Designing a minibinder against a bacterial oxidized purine nucleoside triphosphate hydrolase

This site on a bacterial oxidized purine nucleoside triphosphate hydrolase mixes acidic and basic side chains with aromatic and aliphatic ones. A binder must cover the nonpolar surface while compensating any charge it takes out of water. All structures and binding effects here are predictions from modelled interfaces, and none has been measured.

Target sequence: MNTKTLSLLFLRQGDQILLAMKKRGFGEGRWNGVGGKVEDSETIEQAMVRETQEEIGVTPTSYEKVADIRFDEYFKGEPTIMNVHVFVANKWEGEPTESEEMNPQWFNTTDLPYETMWSDDSYWLPSVLEGKKVSADFKLDENDVITSHTISGVEGF

Starting binder, 65 residues: QLSERFRRRDAAYEILREQGYPVPRWVIAQLDSSPEPTDEEIEEVFRKLGMSDEQIARNMALVEQ

Structure prediction before any mutation:
């Protein structure tokens, strides 16, 4: 069974959260946190920091893991498992800056553009923004349709 | 010179779109792991999406253009 580990980070400042618009490739036009695949040579936190530096030019310095999200993605009956480790940072060095891949913008946490975000975000992100930590499982078909899910509050990671 | 770092990745996505293949999130995770995915990483995506060896060879030639 093929399994991938990914990082995802949101910068947060009060009632605002930073999202980044994907500028090219697949997913162009979607808002998301910053992140990507964790490589074999690095820890999850190292990957989270590296991706944040590459995509928006900042170095997180105070952050907390807030979610574990598992996706079971089916294509022609074959599952691929993706495990996403989600962080929120409230302190960083540098200023969020547009890169070749991403265009960052601040949003109010009560007015997020869920219709232009990945379909799972509206299921779990509101709880995280209220200060909860979550563990979630989603099953996806090949068209990015959520076919089932579970979400549980957790005390920590 | 601009965007040249993403050329091969973006070409792979265009091939998938033009030829009617879906782009599941695992494909995105594989191809977006760097601006320059390896030939092996691209070929694996094409094979897992059901392309024949001949289609893969043709599509890899397009990626390299």
């Amino acid at each position: 069974m093929n399994t991938k580990t990914l990082s995802l980070l949101f910068l947060r400042q009060g009632d605002q959260i930073l999202l980044a618009m994907k500028k090219r490739g697949f997913g162009e036009g979607r808002w998301n946190g910053v992140g990507g695949k964790v490589e074999d040579s690095e820890t999850i936190e190292q990957a989270m920091v590296r991706e944040t530096q590459e995509e928006i030019g900042v170095t997180p310095t105070s952050y907390e893991k807030v979610a574990d999200i598992r996706f079971d993605e089916y294509f022609k009956g074959e599952p691929t498992i993706m495990n996403v480790h989600v962080f929120v940072a409230n302190k960083w060095e540098g200023e969020p800056t547009e890169s070749e891949e991403m265009n960052p913008q601040w949003f109010n946490t009560t007015d997020l553009p869920y219709e232009t975000m990945w379909s799972d975000d509206s299921y779990w992100l509101p709880s995280v923004l209220e200060g909860k930590k979550v563990s979630a499982d989603f099953k996806l078909d090949e068209n990015d349709v959520i076919t089932s899910h579970t979400i549980s509050g957790v005390e920590g990671f | 010179q601009l965007s040249e770092r993403f050329r091969r990745r973006d070409a792979a996505y265009e091939i998938l779109r033009e030829q009617g293949y879906p782009v599941p999130r695992w494909v995105i995770a594989q191809l977006d792991s760097s601006p320059e995915p390896t030939d092996e990483e691209i070929e694996e995506v094409f094979r897992k999406l059901g392309m024949s060896d001949e289609q893969i060879a043709r599509n890899m030639a397009l990626v390299e253009q």

Substitutions are always in the binder. Each mutant is made from, and compared with, the best design so far, called the reference.

1. What is the predicted effect of P24I on affinity? Affinity increases. In the loop before the binder's helix 2, Pro24 rests against target Glu73, and Ile24 reaches target Glu142 as well. Nearby, binder Trp26 gains contact with target Met82, though binder Arg25 loses a hydrogen bond to target Ser119. A larger side chain on a freer backbone may let the loop settle better. This mutant becomes the reference.

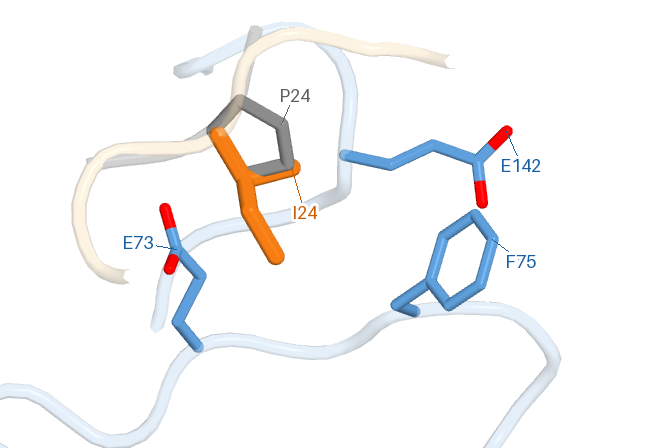
P24I beside target Glu73, Phe75 and Glu142, with the old side chain gray, the new one orange and target residues blue. Here and below, any dashes link polar atoms that lie close in one sampled model; the text counts only contacts that most of the models share.

2. Is it fair to claim that L2E/I28W is a better binder than the reference? No, it is predicted to bind far worse. Near the binder's N terminus, Leu2 lies against target Glu100, so Glu2 brings like charges together. In helix 2, Ile28 touches target Phe26 and Trp118, whereas the bulkier Trp28 keeps only Phe26. Repulsion, poor fit or both could be responsible.

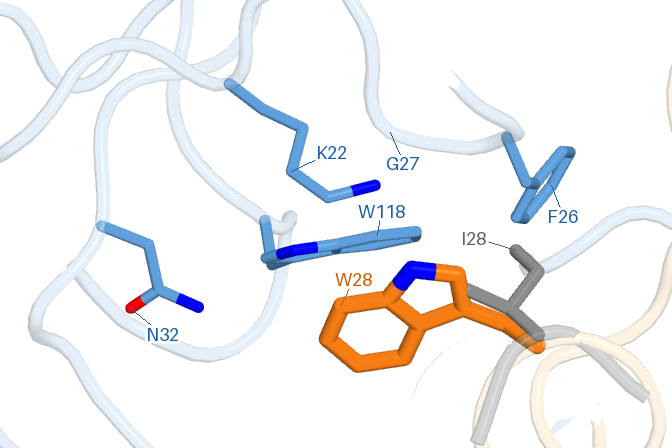
I28W among target residues including Lys22, Phe26 and Trp118.

3. Would V23M/R25W be expected to bind better or worse than the reference? Far worse. Loop residue 23 touches target Phe26 as either valine or methionine. Arg25, in helix 2, lies against target Met82, Trp118 and Leu140 and forms salt bridges with target Asp120 and Asp144. Trp25 keeps Met82 but cannot pair with the acids, and the binder shifts position. The lost charge is the likeliest cause, though it is not tested alone.

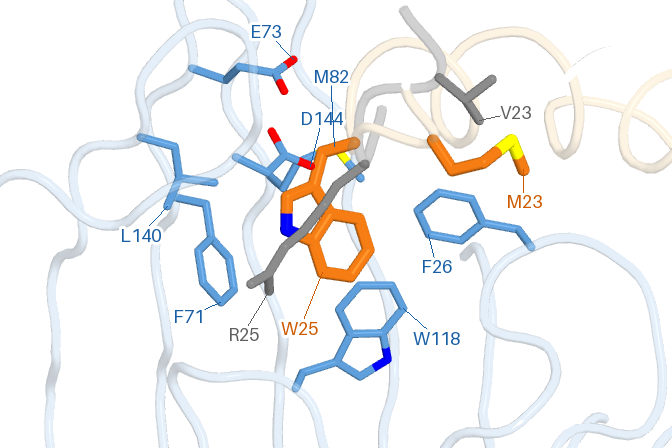
V23M/R25W with target Phe26, Glu73, Met82, Trp118 and Asp144.

4. Does R5G/D32E strengthen or weaken the modelled grip? It weakens it. Gly5 gives up the salt bridge from Arg5, in helix 1, to target Glu100, and glycine also tends to loosen helices. In helix 2, Glu32 keeps the salt bridge that Asp32 makes with target Lys22, stays near the like-charged target Glu101, and adds a hydrogen bond to the backbone of target Phe26. The loss at position 5 plausibly outweighs this addition.

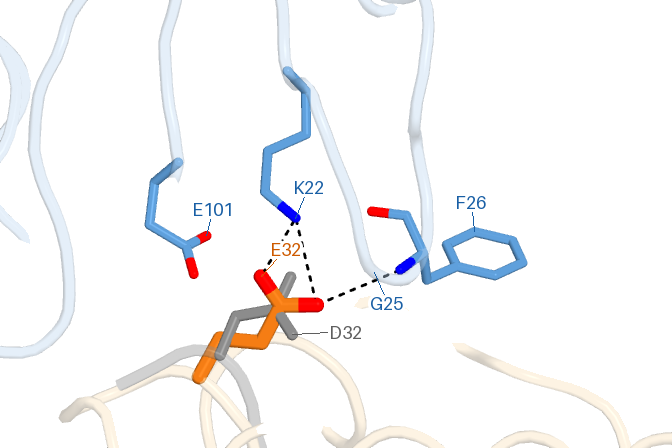
D32E with target Lys22, Gly25, Phe26 and Glu101.

5. How does K48V/L49I affect the computed bound state? It stabilises it. In helix 3, Lys48 leans on target Thr80, whereas Val48 meets target Asn2 and makes a backbone-to-backbone hydrogen bond with target Glu78. Ile49 touches target Phe75, as Leu49 does. Binder Trp26 also gains a hydrogen bond to the backbone of target Asn2, and binder Arg25 recovers its bond to target Ser119. Compact, branched side chains may seat this helix more closely. Both substitutions enter the reference.

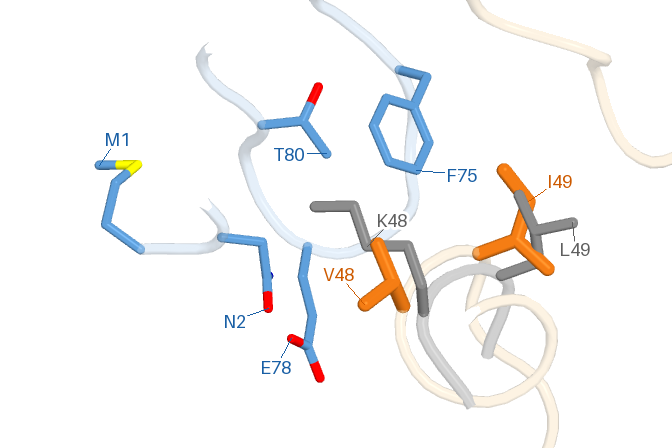
K48V/L49I with target Asn2, Phe75, Glu78 and Thr80.

6. What does F6Q/R25N do to predicted affinity? It reduces it greatly, and the mutant cannot be placed reliably on the target. In the reference, Phe6 of helix 1 lies against target Arg24, Glu100 and Glu101, while Arg25 reaches past nonpolar residues to target Asp120 and Asp144. Glutamine lacks the ring, and asparagine lacks both length and charge. Either loss could matter, and new contacts cannot be assigned.

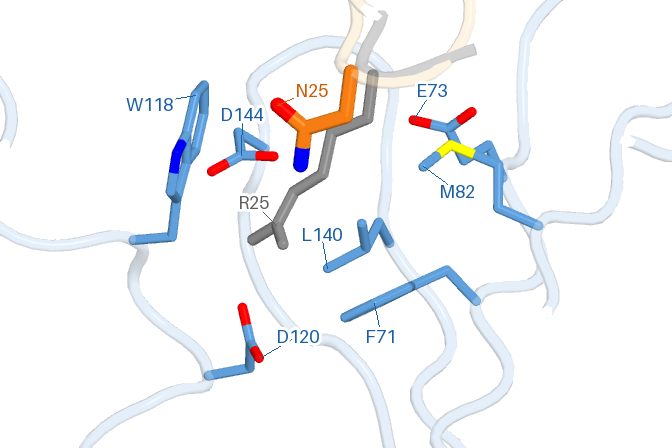
R25N, with the mutant laid onto the earlier design's pose, near target Met82, Trp118, Asp120 and Asp144.

7. What effect is V23L/W26H predicted to have on affinity? Affinity falls sharply. Leu23 loses the loop's contact from Val23 to target Phe26. In helix 2, His26 keeps the neighbours of Trp26, target Asn2, Lys4, Thr80 and Met82, but drops the hydrogen bond to the Asn2 backbone. Its smaller, more polar ring probably covers this patch less well, although the change at 23 may share the blame.

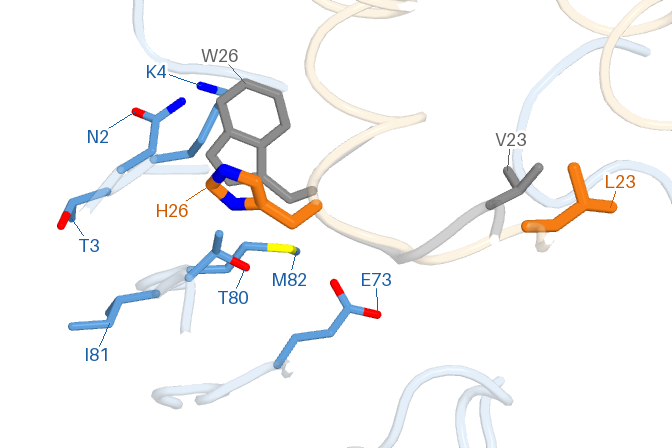
V23L/W26H with target Asn2, Lys4, Thr80 and Met82.

8. Does the claim that E44D/R47I improves on the reference hold? No, its predicted binding is worse. In helix 3, Glu44 only grazes target Lys4, and Arg47 only grazes target Glu78. Neither replacement makes a lasting contact. Shortening one charged side chain and neutralising the other may cost longer-range attraction, but such faint contacts explain little.

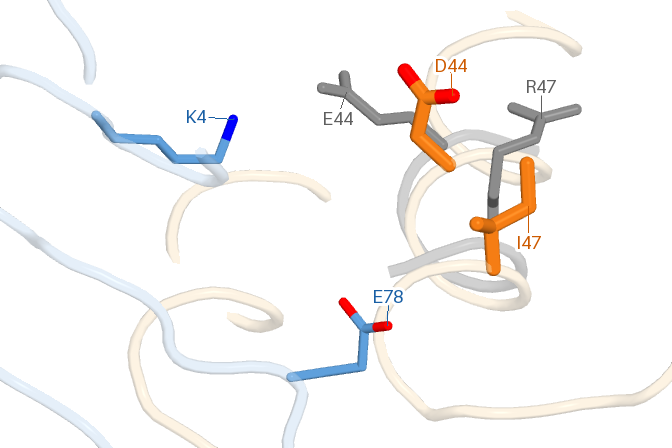
E44D/R47I with target Lys4 and Glu78.

9. Should R47W/I49N bind better or worse than the reference? Worse, according to the prediction. Trp47 makes fuller contact than Arg47, lying against target Asn2 and Glu78, but carries no charge. Next along helix 3, Ile49 rests on target Phe75, while the polar Asn49 leaves that ring and merely brushes target Gly77. The extra surface at 47 apparently does not repay what is lost.

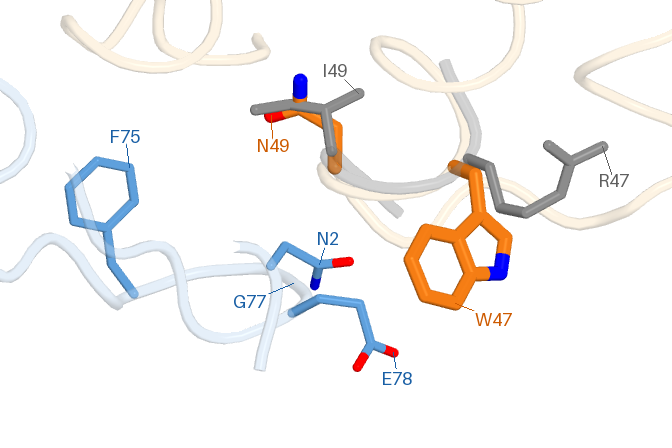
R47W/I49N with target Asn2, Phe75, Gly77 and Glu78.

10. Is the predicted grip tighter or looser with R25V/Q30F? Much looser, and no dependable bound arrangement emerges. Both positions are in helix 2. Valine is short and neutral, so it cannot reproduce the salt bridges from Arg25 to target Asp120 and Asp144. Phenylalanine cannot make the hydrogen bonds from Gln30 to target Lys4 and Lys37. The repeated large losses when Arg25 is replaced suggest that it anchors the complex, although a second substitution accompanies each.

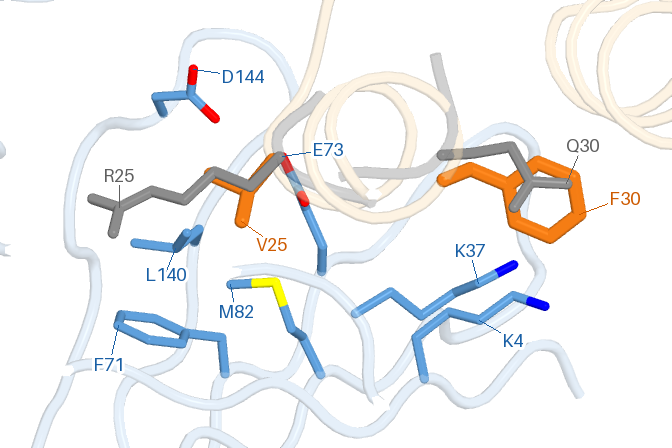
R25V/Q30F with target Lys4, Lys37, Met82, Leu140 and Asp144.

11. What is the impact of R5K/I24R on the modelled bound state? It is essentially unaltered. Lys5 preserves the salt bridge from Arg5 to target Glu100. The binder's new Arg24 keeps the contacts of Ile24 with target Glu73, Phe75 and Thr80, adding hydrogen bonds to Thr80 and to the backbone of target Lys76 and Glu78. These may only repay the cost of removing water from the arginine, and binder Ile49 also loses target Phe75. The reference stays.

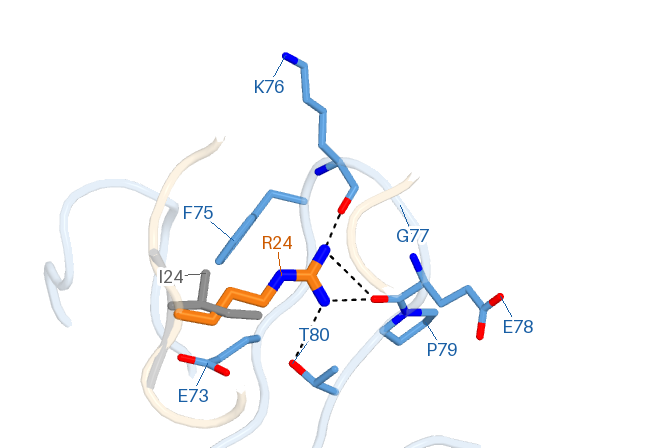
I24R with target Glu73, Phe75, Lys76, Glu78 and Thr80.

12. What does I24K/I49M do to computed affinity? It lowers it. Lys24 still touches target Glu73 and Phe75, but loses target Thr80 and makes none of the hydrogen bonds that arginine makes from this loop position. Met49, like Ile49, touches target Phe75. A poorly compensated charge at 24 or a more flexible side chain at 49 could account for the drop.

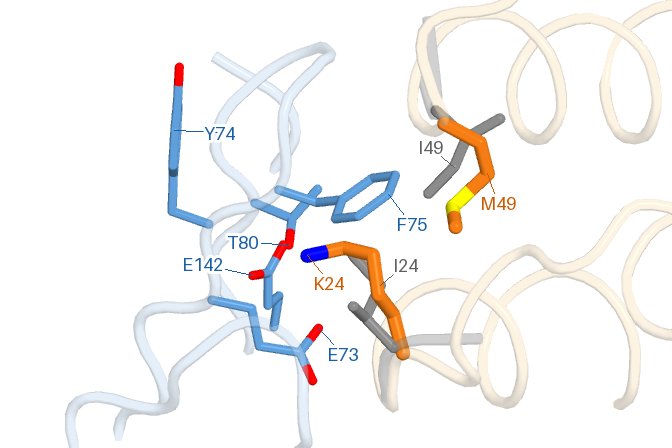
I24K/I49M with target Glu73, Phe75, Thr80 and Glu142.

13. How is affinity predicted to respond to R9Y/W26Y? It decreases greatly. In helix 1, Arg9 forms a salt bridge with target Glu101, whereas Tyr9 only skims target Arg24, Gly25 and Phe26. The bridge from binder Arg5 to target Glu100 goes too. Tyr26 retains the packing partners of Trp26 and adds target Thr3 but, like histidine, lacks the hydrogen bond to the backbone of target Asn2. That bond may depend on the indole NH, though the lost salt bridges could matter as much.

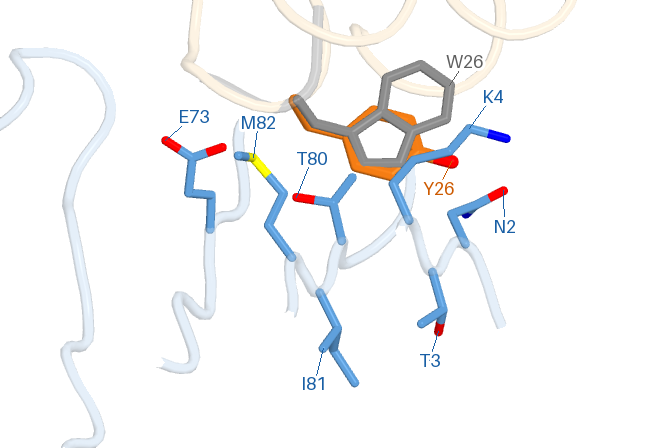
W26Y with target Asn2, Thr3, Lys4, Thr80 and Met82.

14. Can Q30V/E41K be called a better binder than the reference? Yes, it is predicted to bind better. Val30 gives up the hydrogen bonds from Gln30 to target Lys4 and Lys37 but still rests against Lys4. In helix 3, Glu41 pairs with target Lys37 and sits near the like-charged target Glu39, and Lys41 reverses those relations. Salt bridges also appear from binder Glu44 to target Lys4 and from binder Arg47 to target Glu78. The gain may come from this wider rearrangement, and both substitutions are carried forward.

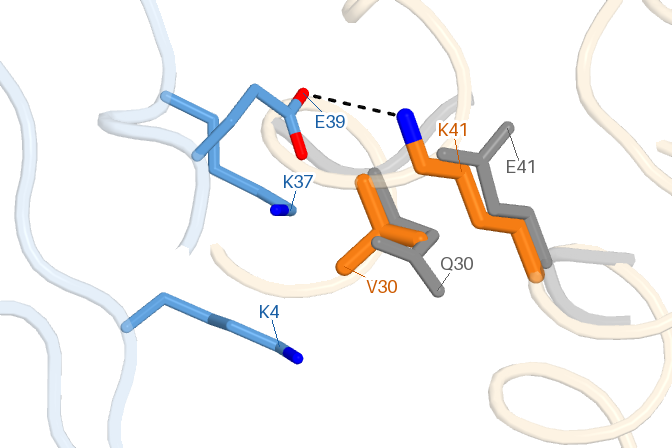
Q30V/E41K with target Lys4, Lys37 and Glu39.

15. Is K41D/V48K expected to bind better or worse than the reference? Far worse. Asp41 gives up the salt bridge from Lys41 to target Glu39 and hardly reaches target Lys37. Lys48 hydrogen-bonds to target Thr80, but loses the contact of Val48 with target Asn2 and its backbone bond to target Glu78. Binder Arg47 also parts from Glu78, which suggests that helix 3 is less well seated.

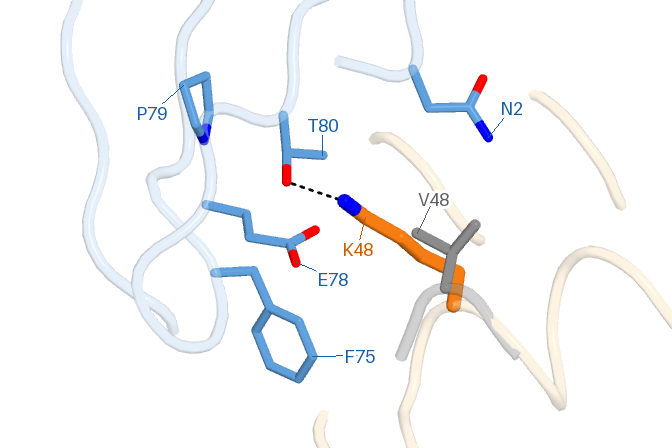
V48K with target Asn2, Phe75, Glu78 and Thr80.

16. Does R9V/G50D strengthen or weaken the computed grip? It weakens it greatly. Val9 cannot replace the salt bridge from Arg9 to target Glu101 and only brushes target Arg24. Just after helix 3, Gly50 lies lightly by target Lys76 and Gly77. Asp50 presses on Lys76 without forming a salt bridge, while binder Arg47 and Val48 lose their bonds to target Glu78. The lost charge and a disturbed helix end may both contribute.

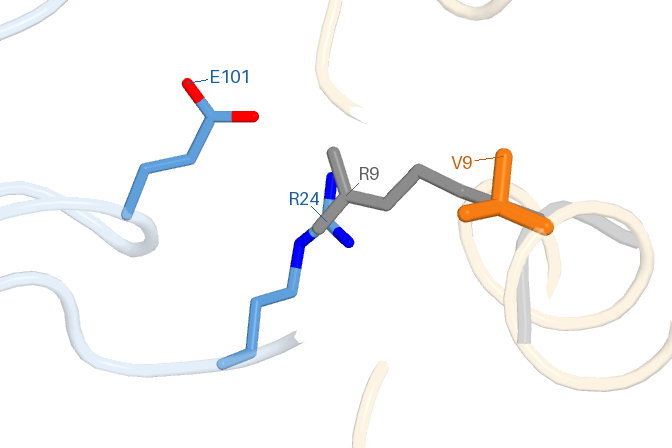
R9V with target Arg24 and Glu101.

17. What does V23T/A29M mean for the predicted bound state? It is strongly destabilised. Thr23 keeps the contact of Val23 with target Phe26 but puts a hydroxyl where a methyl was. In helix 2, Ala29 touches target Leu6, and Met29 extends to target Met82 and Trp118, which binder Arg25 also uses. Arg25 loses contact with target Phe71, so crowding is plausible, though the added polarity at 23 may hurt too.

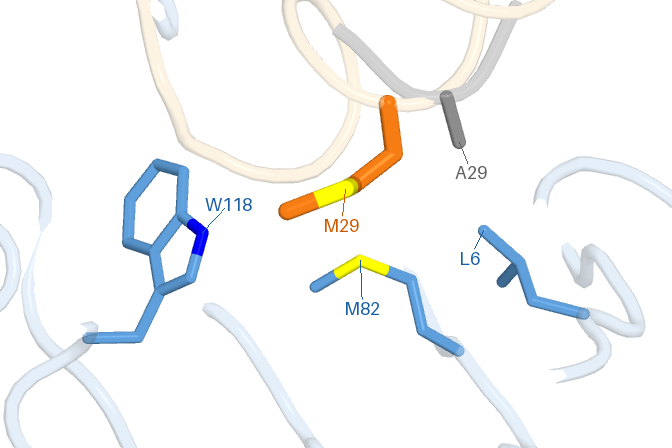
A29M with target Leu6, Met82 and Trp118.

18. What happens to predicted affinity with V48K/I49L? It drops. These substitutions restore the starting residues at this end of helix 3. Leu49 still touches target Phe75, and Lys48 lies against target Asn2 and Thr80. However, the backbone bond from Val48 to target Glu78 disappears, as does the salt bridge from binder Arg47 to that residue. Both mutants that restore Lys48 lose these bonds, suggesting that valine helps hold the helix against this target loop.

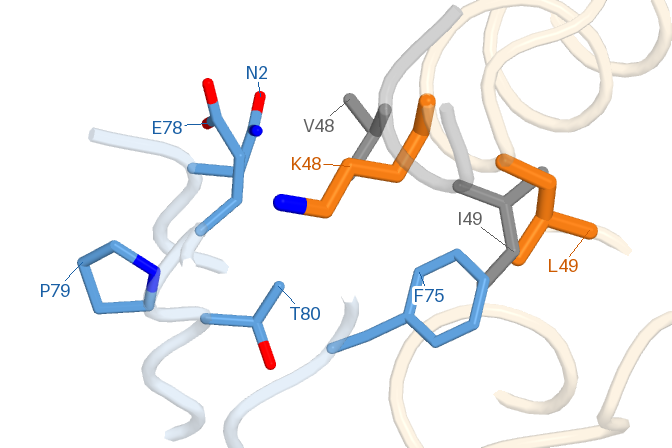
V48K/I49L with target Asn2, Phe75, Glu78 and Thr80.

The best design overall is mutant 14, which carries P24I/Q30V/E41K/K48V/L49I. It is predicted to bind far better than the starting binder, and its interface is modelled with confidence.

Final sequence: QLSERFRRRDAAYEILREQGYPVIRWVIAVLDSSPEPTDEKIEEVFRVIGMSDEQIARNMALVEQ

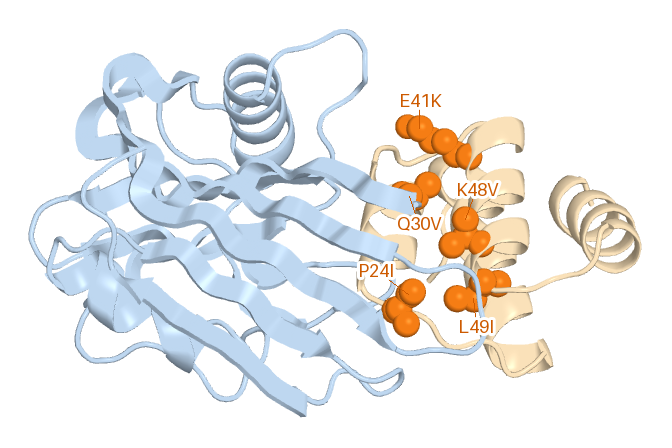
The whole final complex, with the target pale blue, the binder pale orange and side chains that differ from the start as orange spheres.

Since most substitutions come in pairs, single-position preferences are largely inferences. At the centre, the predictions favor binder Arg25, whose long side chain passes target Phe71, Met82, Trp118 and Leu140 and pairs with target Asp120 and Asp144. Beside it they favor Trp26, covering target Lys4, Thr80 and Met82 and bonding to the backbone of target Asn2. Around these, they favor modest nonpolar binder residues: Val23 and Ile28 against target Phe26, Ile24 and Ile49 against target Phe75, Ala29 against target Leu6, Val30 against target Lys4, and Val48 beside target Asn2.

At the edges, they favor positive charges at binder positions 5, 9, 41 and 47, facing target Glu100, Glu101, Glu39 and Glu78 respectively. The favored design also keeps binder Phe6 against target Arg24, and acids at binder positions 32 and 44 for target Lys22 and Lys4. The predictions argue against replacing binder Arg25, Trp26 or Arg9, adding bulk at 28 or 29, putting lysine at 48, or placing an acid beside target Glu100. Extra contacts seem to help little when they come at the expense of these charge pairs and backbone bonds.